Client: A histidine on a helix of the bacterial regulatory protein GemA sits between both helices of my 77-residue minibinder. What surrounds it?

The GemA sequence is: MAFNTRRSLLAKVHIAKKDLGLDDAAYRAILARHGVESSSKLDLKGLEKLLTHMEKLGWESTPKQAKPRINAEHITIPDRDPHVRQKRYALALAKALGWSLVGLQKRIKQQFGIENILWLNDQASLQTLIKDMTNRCRKKGIDPSPDKTGAA

The starting binder is: SNNKKLISYAEYEIENAKLQIEMMAVYDRFENRLQAAEKYAKSEAEKERLEAAAEQQLYAEHAVVMDKMNDAYDRLQ

Predicted starting complex, target first:
């Protein structure tokens, strides 16, 4: 499965244009410095450079995000990981079950032979891990559903 | 506001992951609309109108997901 990082960068450039309040002339002047008349003509690397330029003009993109609370046992799943959402979900389920990261990684090693969740790239294995963890959540009275936890 | 929630850090992580998926869909729709404008517009003026419309849809859809992300953060505490 291919990453959609170019699509996200292209959208972010347009959002940055709005957030910075750039009129058409100012935006076109910025694009001209990057050698294009439209951001759609830039490849991934070109869009990264353009967005960095806009960040230096004062653009900040991120919503409020909670930092991980387990600082001593921290693992970050890179945004570009092809299974990033499943791996982050597994980490959230482990925390809901009260498992340490060490404990989760021991279970992964025992069940799949993989030392680190970052290297667990087999789709069927990830599905099995999540199913097992969601079943354990239900047995403890913890609702594992992303849809149910998303009902504010 | 911070206490109206019953969401733990684990619940927040699940909700936030779902919202990240929704945001990727917003980005995908934007690019698809731009590609359709490029492919199917019958004039440069029509292409520009379609691209401006796609941009406005992006802003609206992005704002909705951002609001949900900020709300989830506010309910964590």

Consultant: That is the target's H14, met by the binder's F30, E55 and Y59. Nearby, target A11 and I15 offer nonpolar surface, flanked by basic residues such as R7 and K17. The binder also follows a target loop from P63 to R69. All structures here are computed, and each outcome comes from comparing predicted interfaces, with nothing measured.

Client: What does the binder mutation L58F do?

Consultant: It is predicted to be very harmful. L58, on the second helix, rests against target A11 and I15, whereas phenylalanine leaves the binder without a reliable placement. The ring is probably too bulky for that spot.

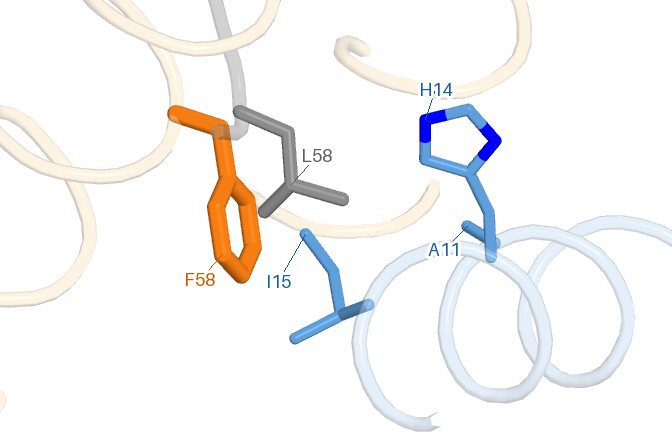
L58F near target A11, H14 and I15, with the old side chain gray, the new one orange and target residues blue. Each close-up shows one of several predicted models, with close polar atoms joined by dashes; the text counts only contacts that most of the models share.

Client: And E31V, on the first helix?

Consultant: The prediction is that it is helpful, and it becomes the running best. Glutamate forms salt bridges with target R6 and R7. Valine gives these up but still leans on R7, and the binder repositions. A compact nonpolar group may suit the carbon stretch of that arginine better than a charge does.

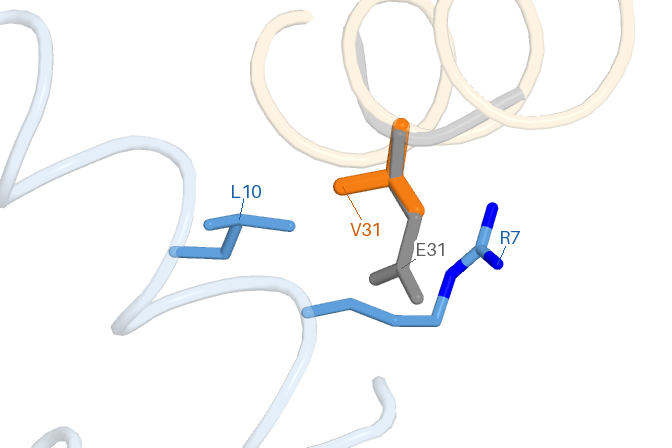
E31V with target R7 and L10, the old binder overlaid on the new pose.

Client: With V31 in place, how about D28Y/N32G?

Consultant: That candidate is predicted to be harmful. Binder D28 forms a salt bridge with target R7, and N32 hydrogen-bonds to it. Tyrosine instead lies against R7 and bonds to target T5, while glycine makes no lasting contact. New contacts elsewhere apparently cannot replace the polar grip on R7, though glycine may also weaken the helix.

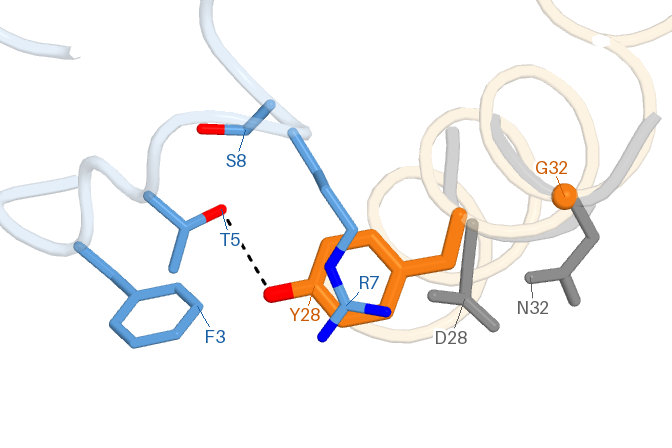
D28Y/N32G with target F3, T5, R7 and S8, the old binder overlaid on the new pose.

Client: What about M24V/F30E?

Consultant: Expect it to be very harmful. Binder M24 touches target F3, and F30 covers target A11 and H14. With both replaced, no dependable binding arrangement emerges. A charge against that largely nonpolar patch seems unfavorable, but the mutations are not separated here.

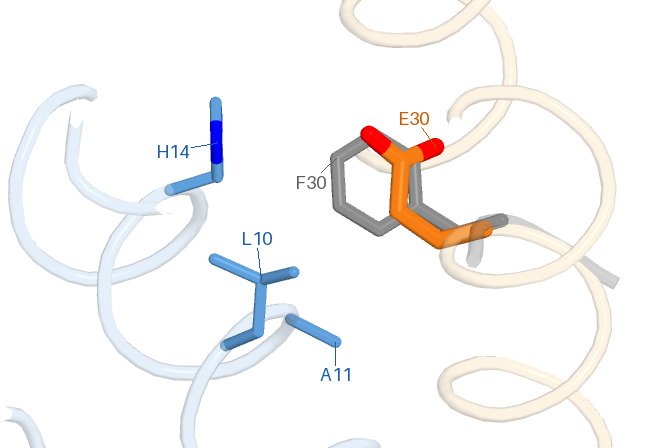
F30E near target L10, A11 and H14, the variant overlaid on the earlier pose.

Client: And F30S alone?

Consultant: It is predicted to be very harmful too. Serine loses the ring's contacts with A11 and H14. The binder moves, its L34 meets H14, and its E55 loses a salt bridge to target K17. This single mutation suggests that the large ring anchors the interface.

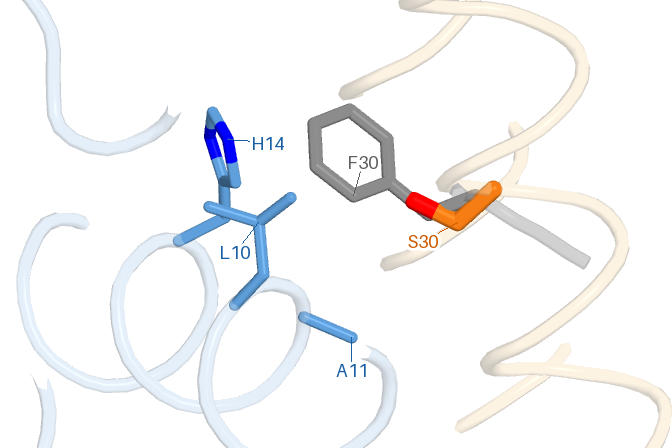
F30S near target L10, A11 and H14.

Client: How does Y9R/D74S fare?

Consultant: It comes out harmless in the prediction, with no gain, so the running best stands. By now binder Y9 has no consistent target contact, and arginine finds none either. Serine drops D74's salt bridge to target K64, which therefore looks dispensable.

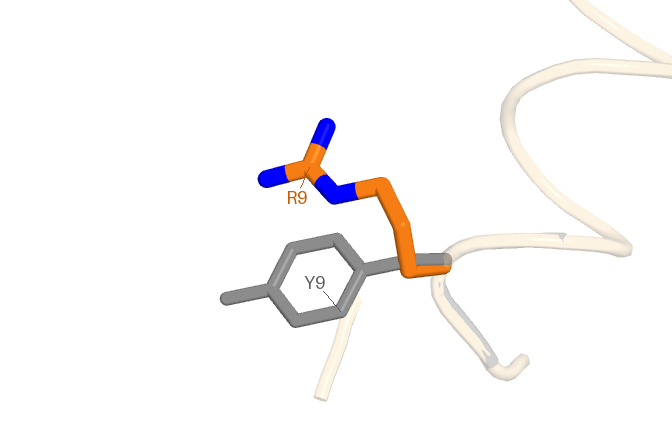
Y9R, the old binder overlaid on the new pose, with no target residue close enough to draw.

Client: What does L58F do alongside V31?

Consultant: Again it is predicted to be very harmful. Leucine's fit against A11 and I15 gives way to an uncertain placement, so V31 does not appear to make room for the ring.

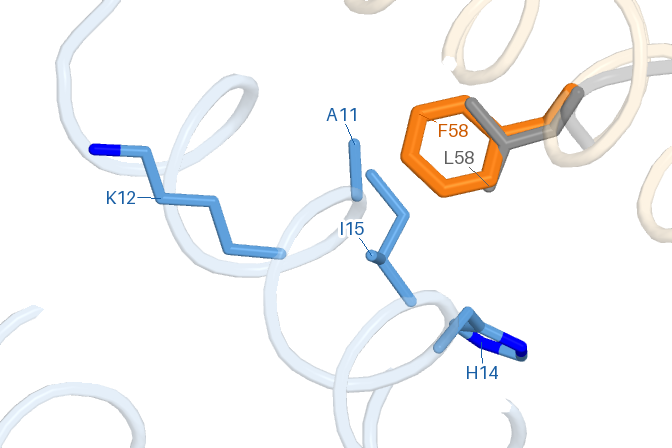
L58F near target A11, K12, H14 and I15, the variant overlaid on the earlier pose.

Client: What happens with E13R/V31L?

Consultant: The pair is predicted to be harmful. Binder E13 has a salt bridge to target R69, which arginine loses and might replace with repulsion. Leucine keeps valine's contact with R7 and also reaches target L10. Either the charge reversal or the added bulk could be responsible.

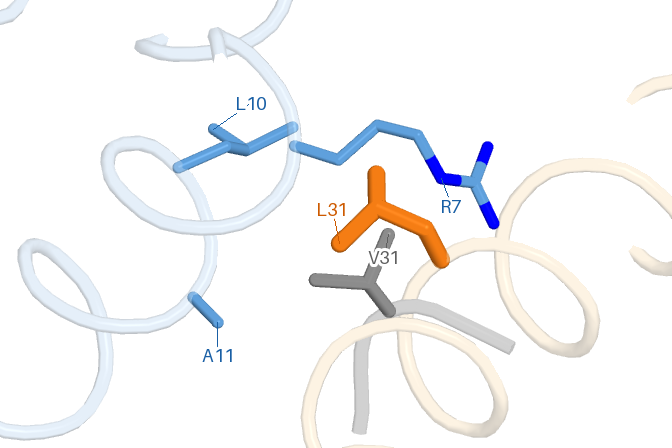
V31L near target R7, L10 and A11.

Client: And D28E?

Consultant: This one should be harmless, though no better. Glutamate loses aspartate's backbone hydrogen bond with R7, but lies along that arginine and preserves the salt bridge. Charge seems to matter more than length here.

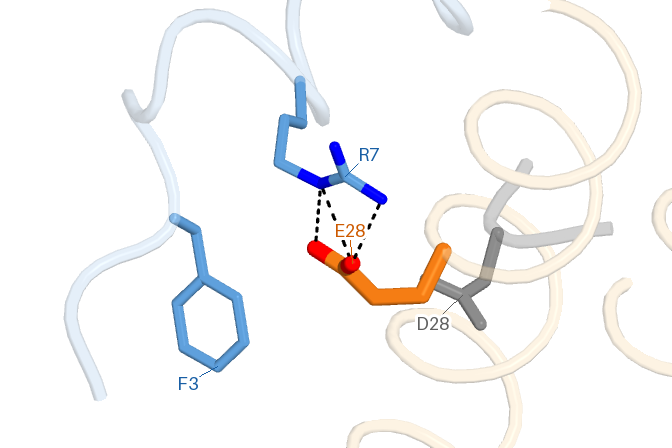
D28E near target F3 and R7.

Client: What about L76H, near the binder's end?

Consultant: It is predicted to be neutral. Leucine only grazes target A66, and histidine only grazes R69. Neighboring contacts rearrange without net benefit, as fits a peripheral position.

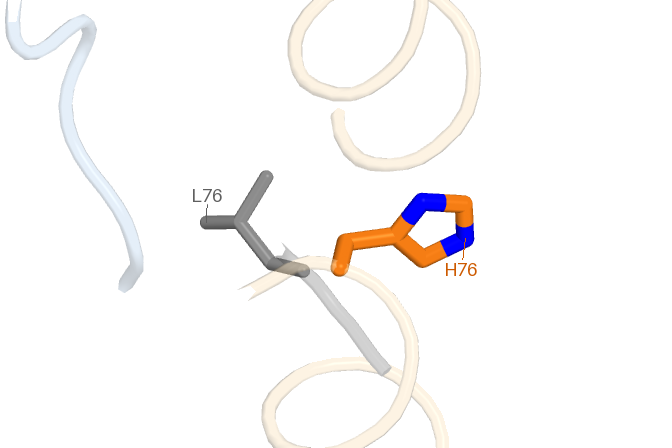
L76H, the old binder overlaid on the new pose, with no target residue close enough to draw.

Client: How about L58F/D74G?

Consultant: The predicted effect is very harmful. The candidate replaces both the leucine against A11 and I15 and the acid paired with K64, and it has no trustworthy placement. L58F does this by itself, making it the likely cause.

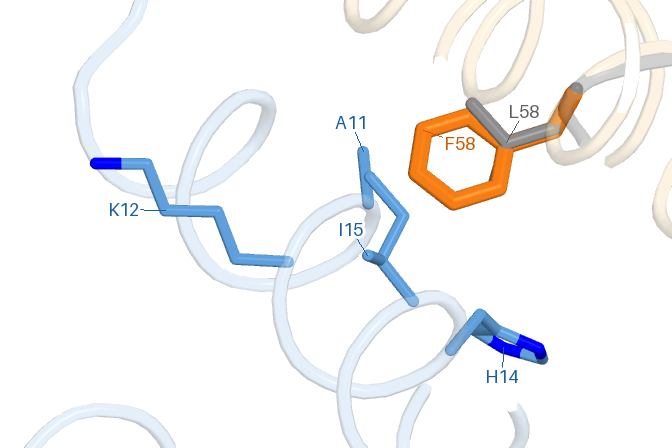
L58F near target A11, K12, H14 and I15, the variant overlaid on the earlier pose.

Client: And E55Q/M69F?

Consultant: Together they are predicted to be harmless, without improving anything. Glutamine stays against H14 but loses glutamate's hydrogen bond to it and the salt bridge to K17. Phenylalanine rests on target P63, as methionine does. Both positions seem tolerant, unless their effects cancel.

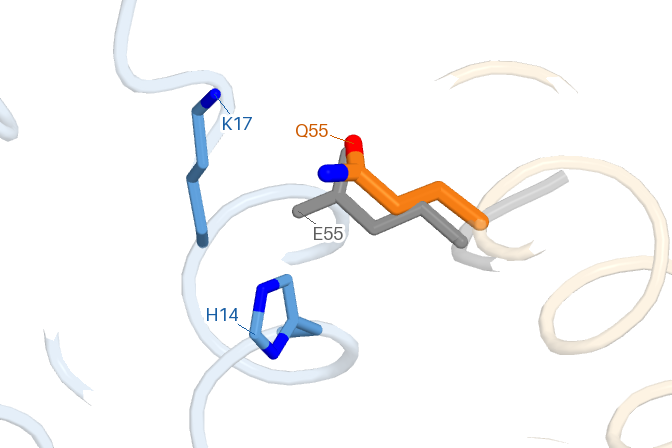
E55Q near target H14 and K17.

Client: What does F30V/N70E do?

Consultant: It is predicted to be harmful. Valine loses the ring's hold on A11 and H14, and binder L34 again meets H14. Glutamate loses N70's hydrogen bond to the target backbone at K64. The result fits a need for the ring, although position 70 may contribute.

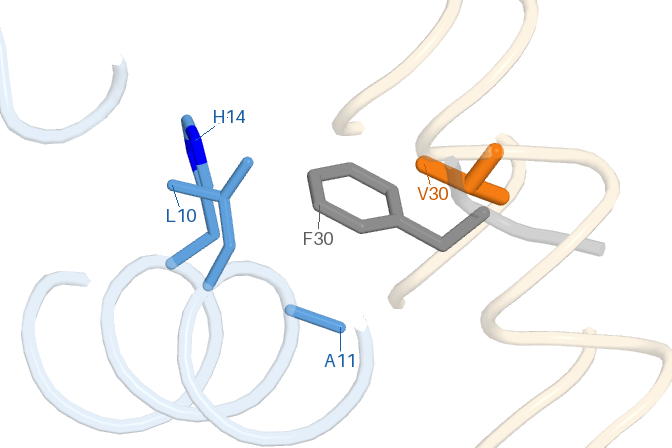
F30V near target L10, A11 and H14.

Client: And M24H/Y73S?

Consultant: Harmless is the prediction, and the running best is unchanged. Histidine leaves target F3 and just brushes S8. Binder Y73 spreads across target K64, Q65 and A66, whereas serine only skims A66. The contacts do not explain why those losses cost so little.

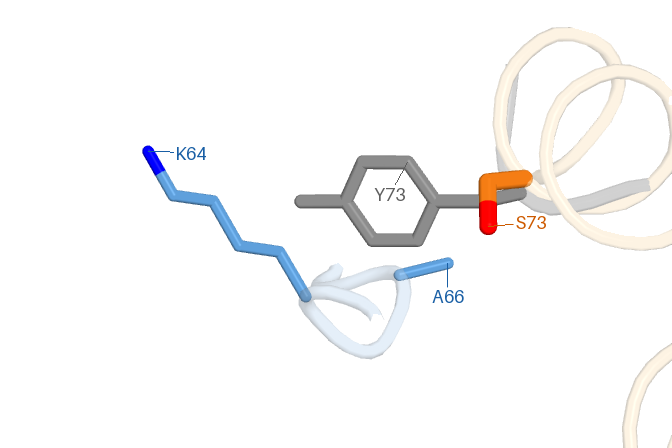
Y73S with target K64 and A66, the old binder overlaid on the new pose.

Client: What about M66L?

Consultant: It is predicted to make no real difference. Leucine sits against target P63 just as methionine does, and either can plausibly cover the proline ring.

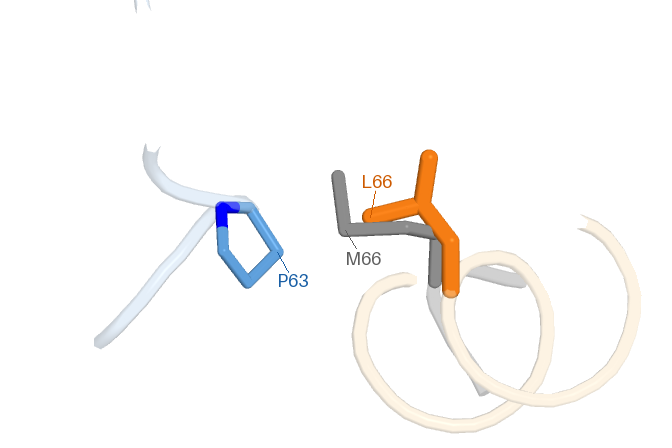
M66L beside target P63.

Client: And M24Q/M66R?

Consultant: This candidate is predicted to be helpful and becomes the running best. Glutamine trades F3 for light contact with target S8, N121 and D122, while arginine keeps the contact with P63. The binder resettles, bringing its Y12 against target W119, and its E13 against L118 and into a hydrogen bond with N116. That added surface may explain the gain, but neither mutation can be credited alone.

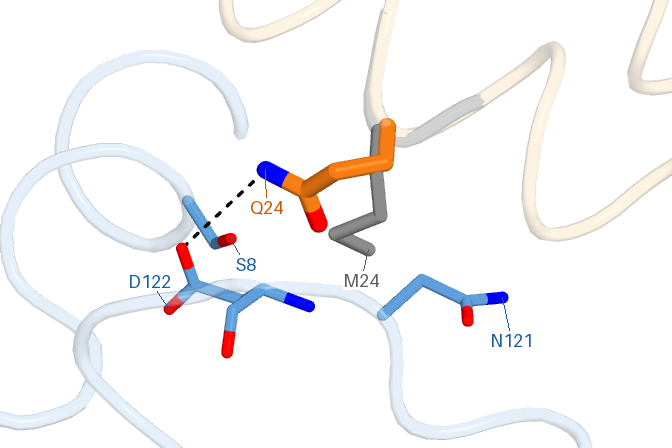
M24Q with target S8, N121 and D122, the old binder overlaid on the new pose.

Client: Which design is best overall?

Consultant: The one carrying M24Q/E31V/M66R, whose interface is predicted with confidence and is far better than the starting one.

Its sequence is: SNNKKLISYAEYEIENAKLQIEMQAVYDRFVNRLQAAEKYAKSEAEKERLEAAAEQQLYAEHAVVRDKMNDAYDRLQ

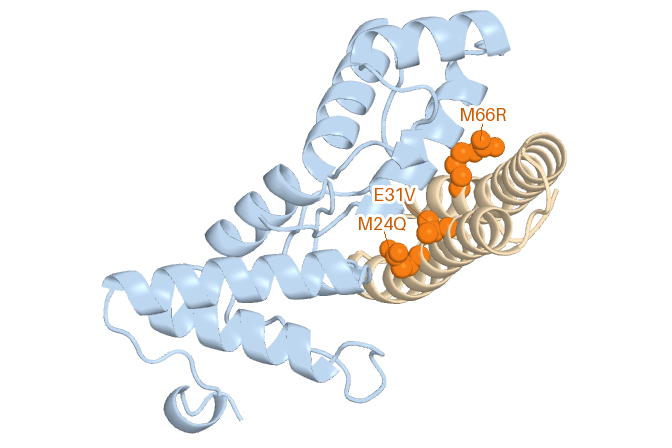
The final complex, with the target pale blue, the binder pale orange and the mutated side chains as orange spheres.

Client: So what does this target want from a binder?

Consultant: The predictions favor a fitted nonpolar core on the target helix, with phenylalanine at binder position 30 over A11 and H14, and leucine at 58 against A11 and I15. Around target R7, they favor valine at 31 and an acid at 28, with N32 kept as a hydrogen-bond partner. The best design also uses binder Y12 and E13 to reach the target loop around W119, and pairs Q24 with R66.

The loop from P63 onward appears more forgiving. Various long or bulky side chains at binder positions 66 and 69 can cover P63, and Y73 and D74 look replaceable. The predictions argue against phenylalanine at 58 and against small or acidic residues at 30. Less certainly, because those mutations come in pairs, they also argue against stripping R7 of its polar partners or combining arginine at 13 with leucine at 31.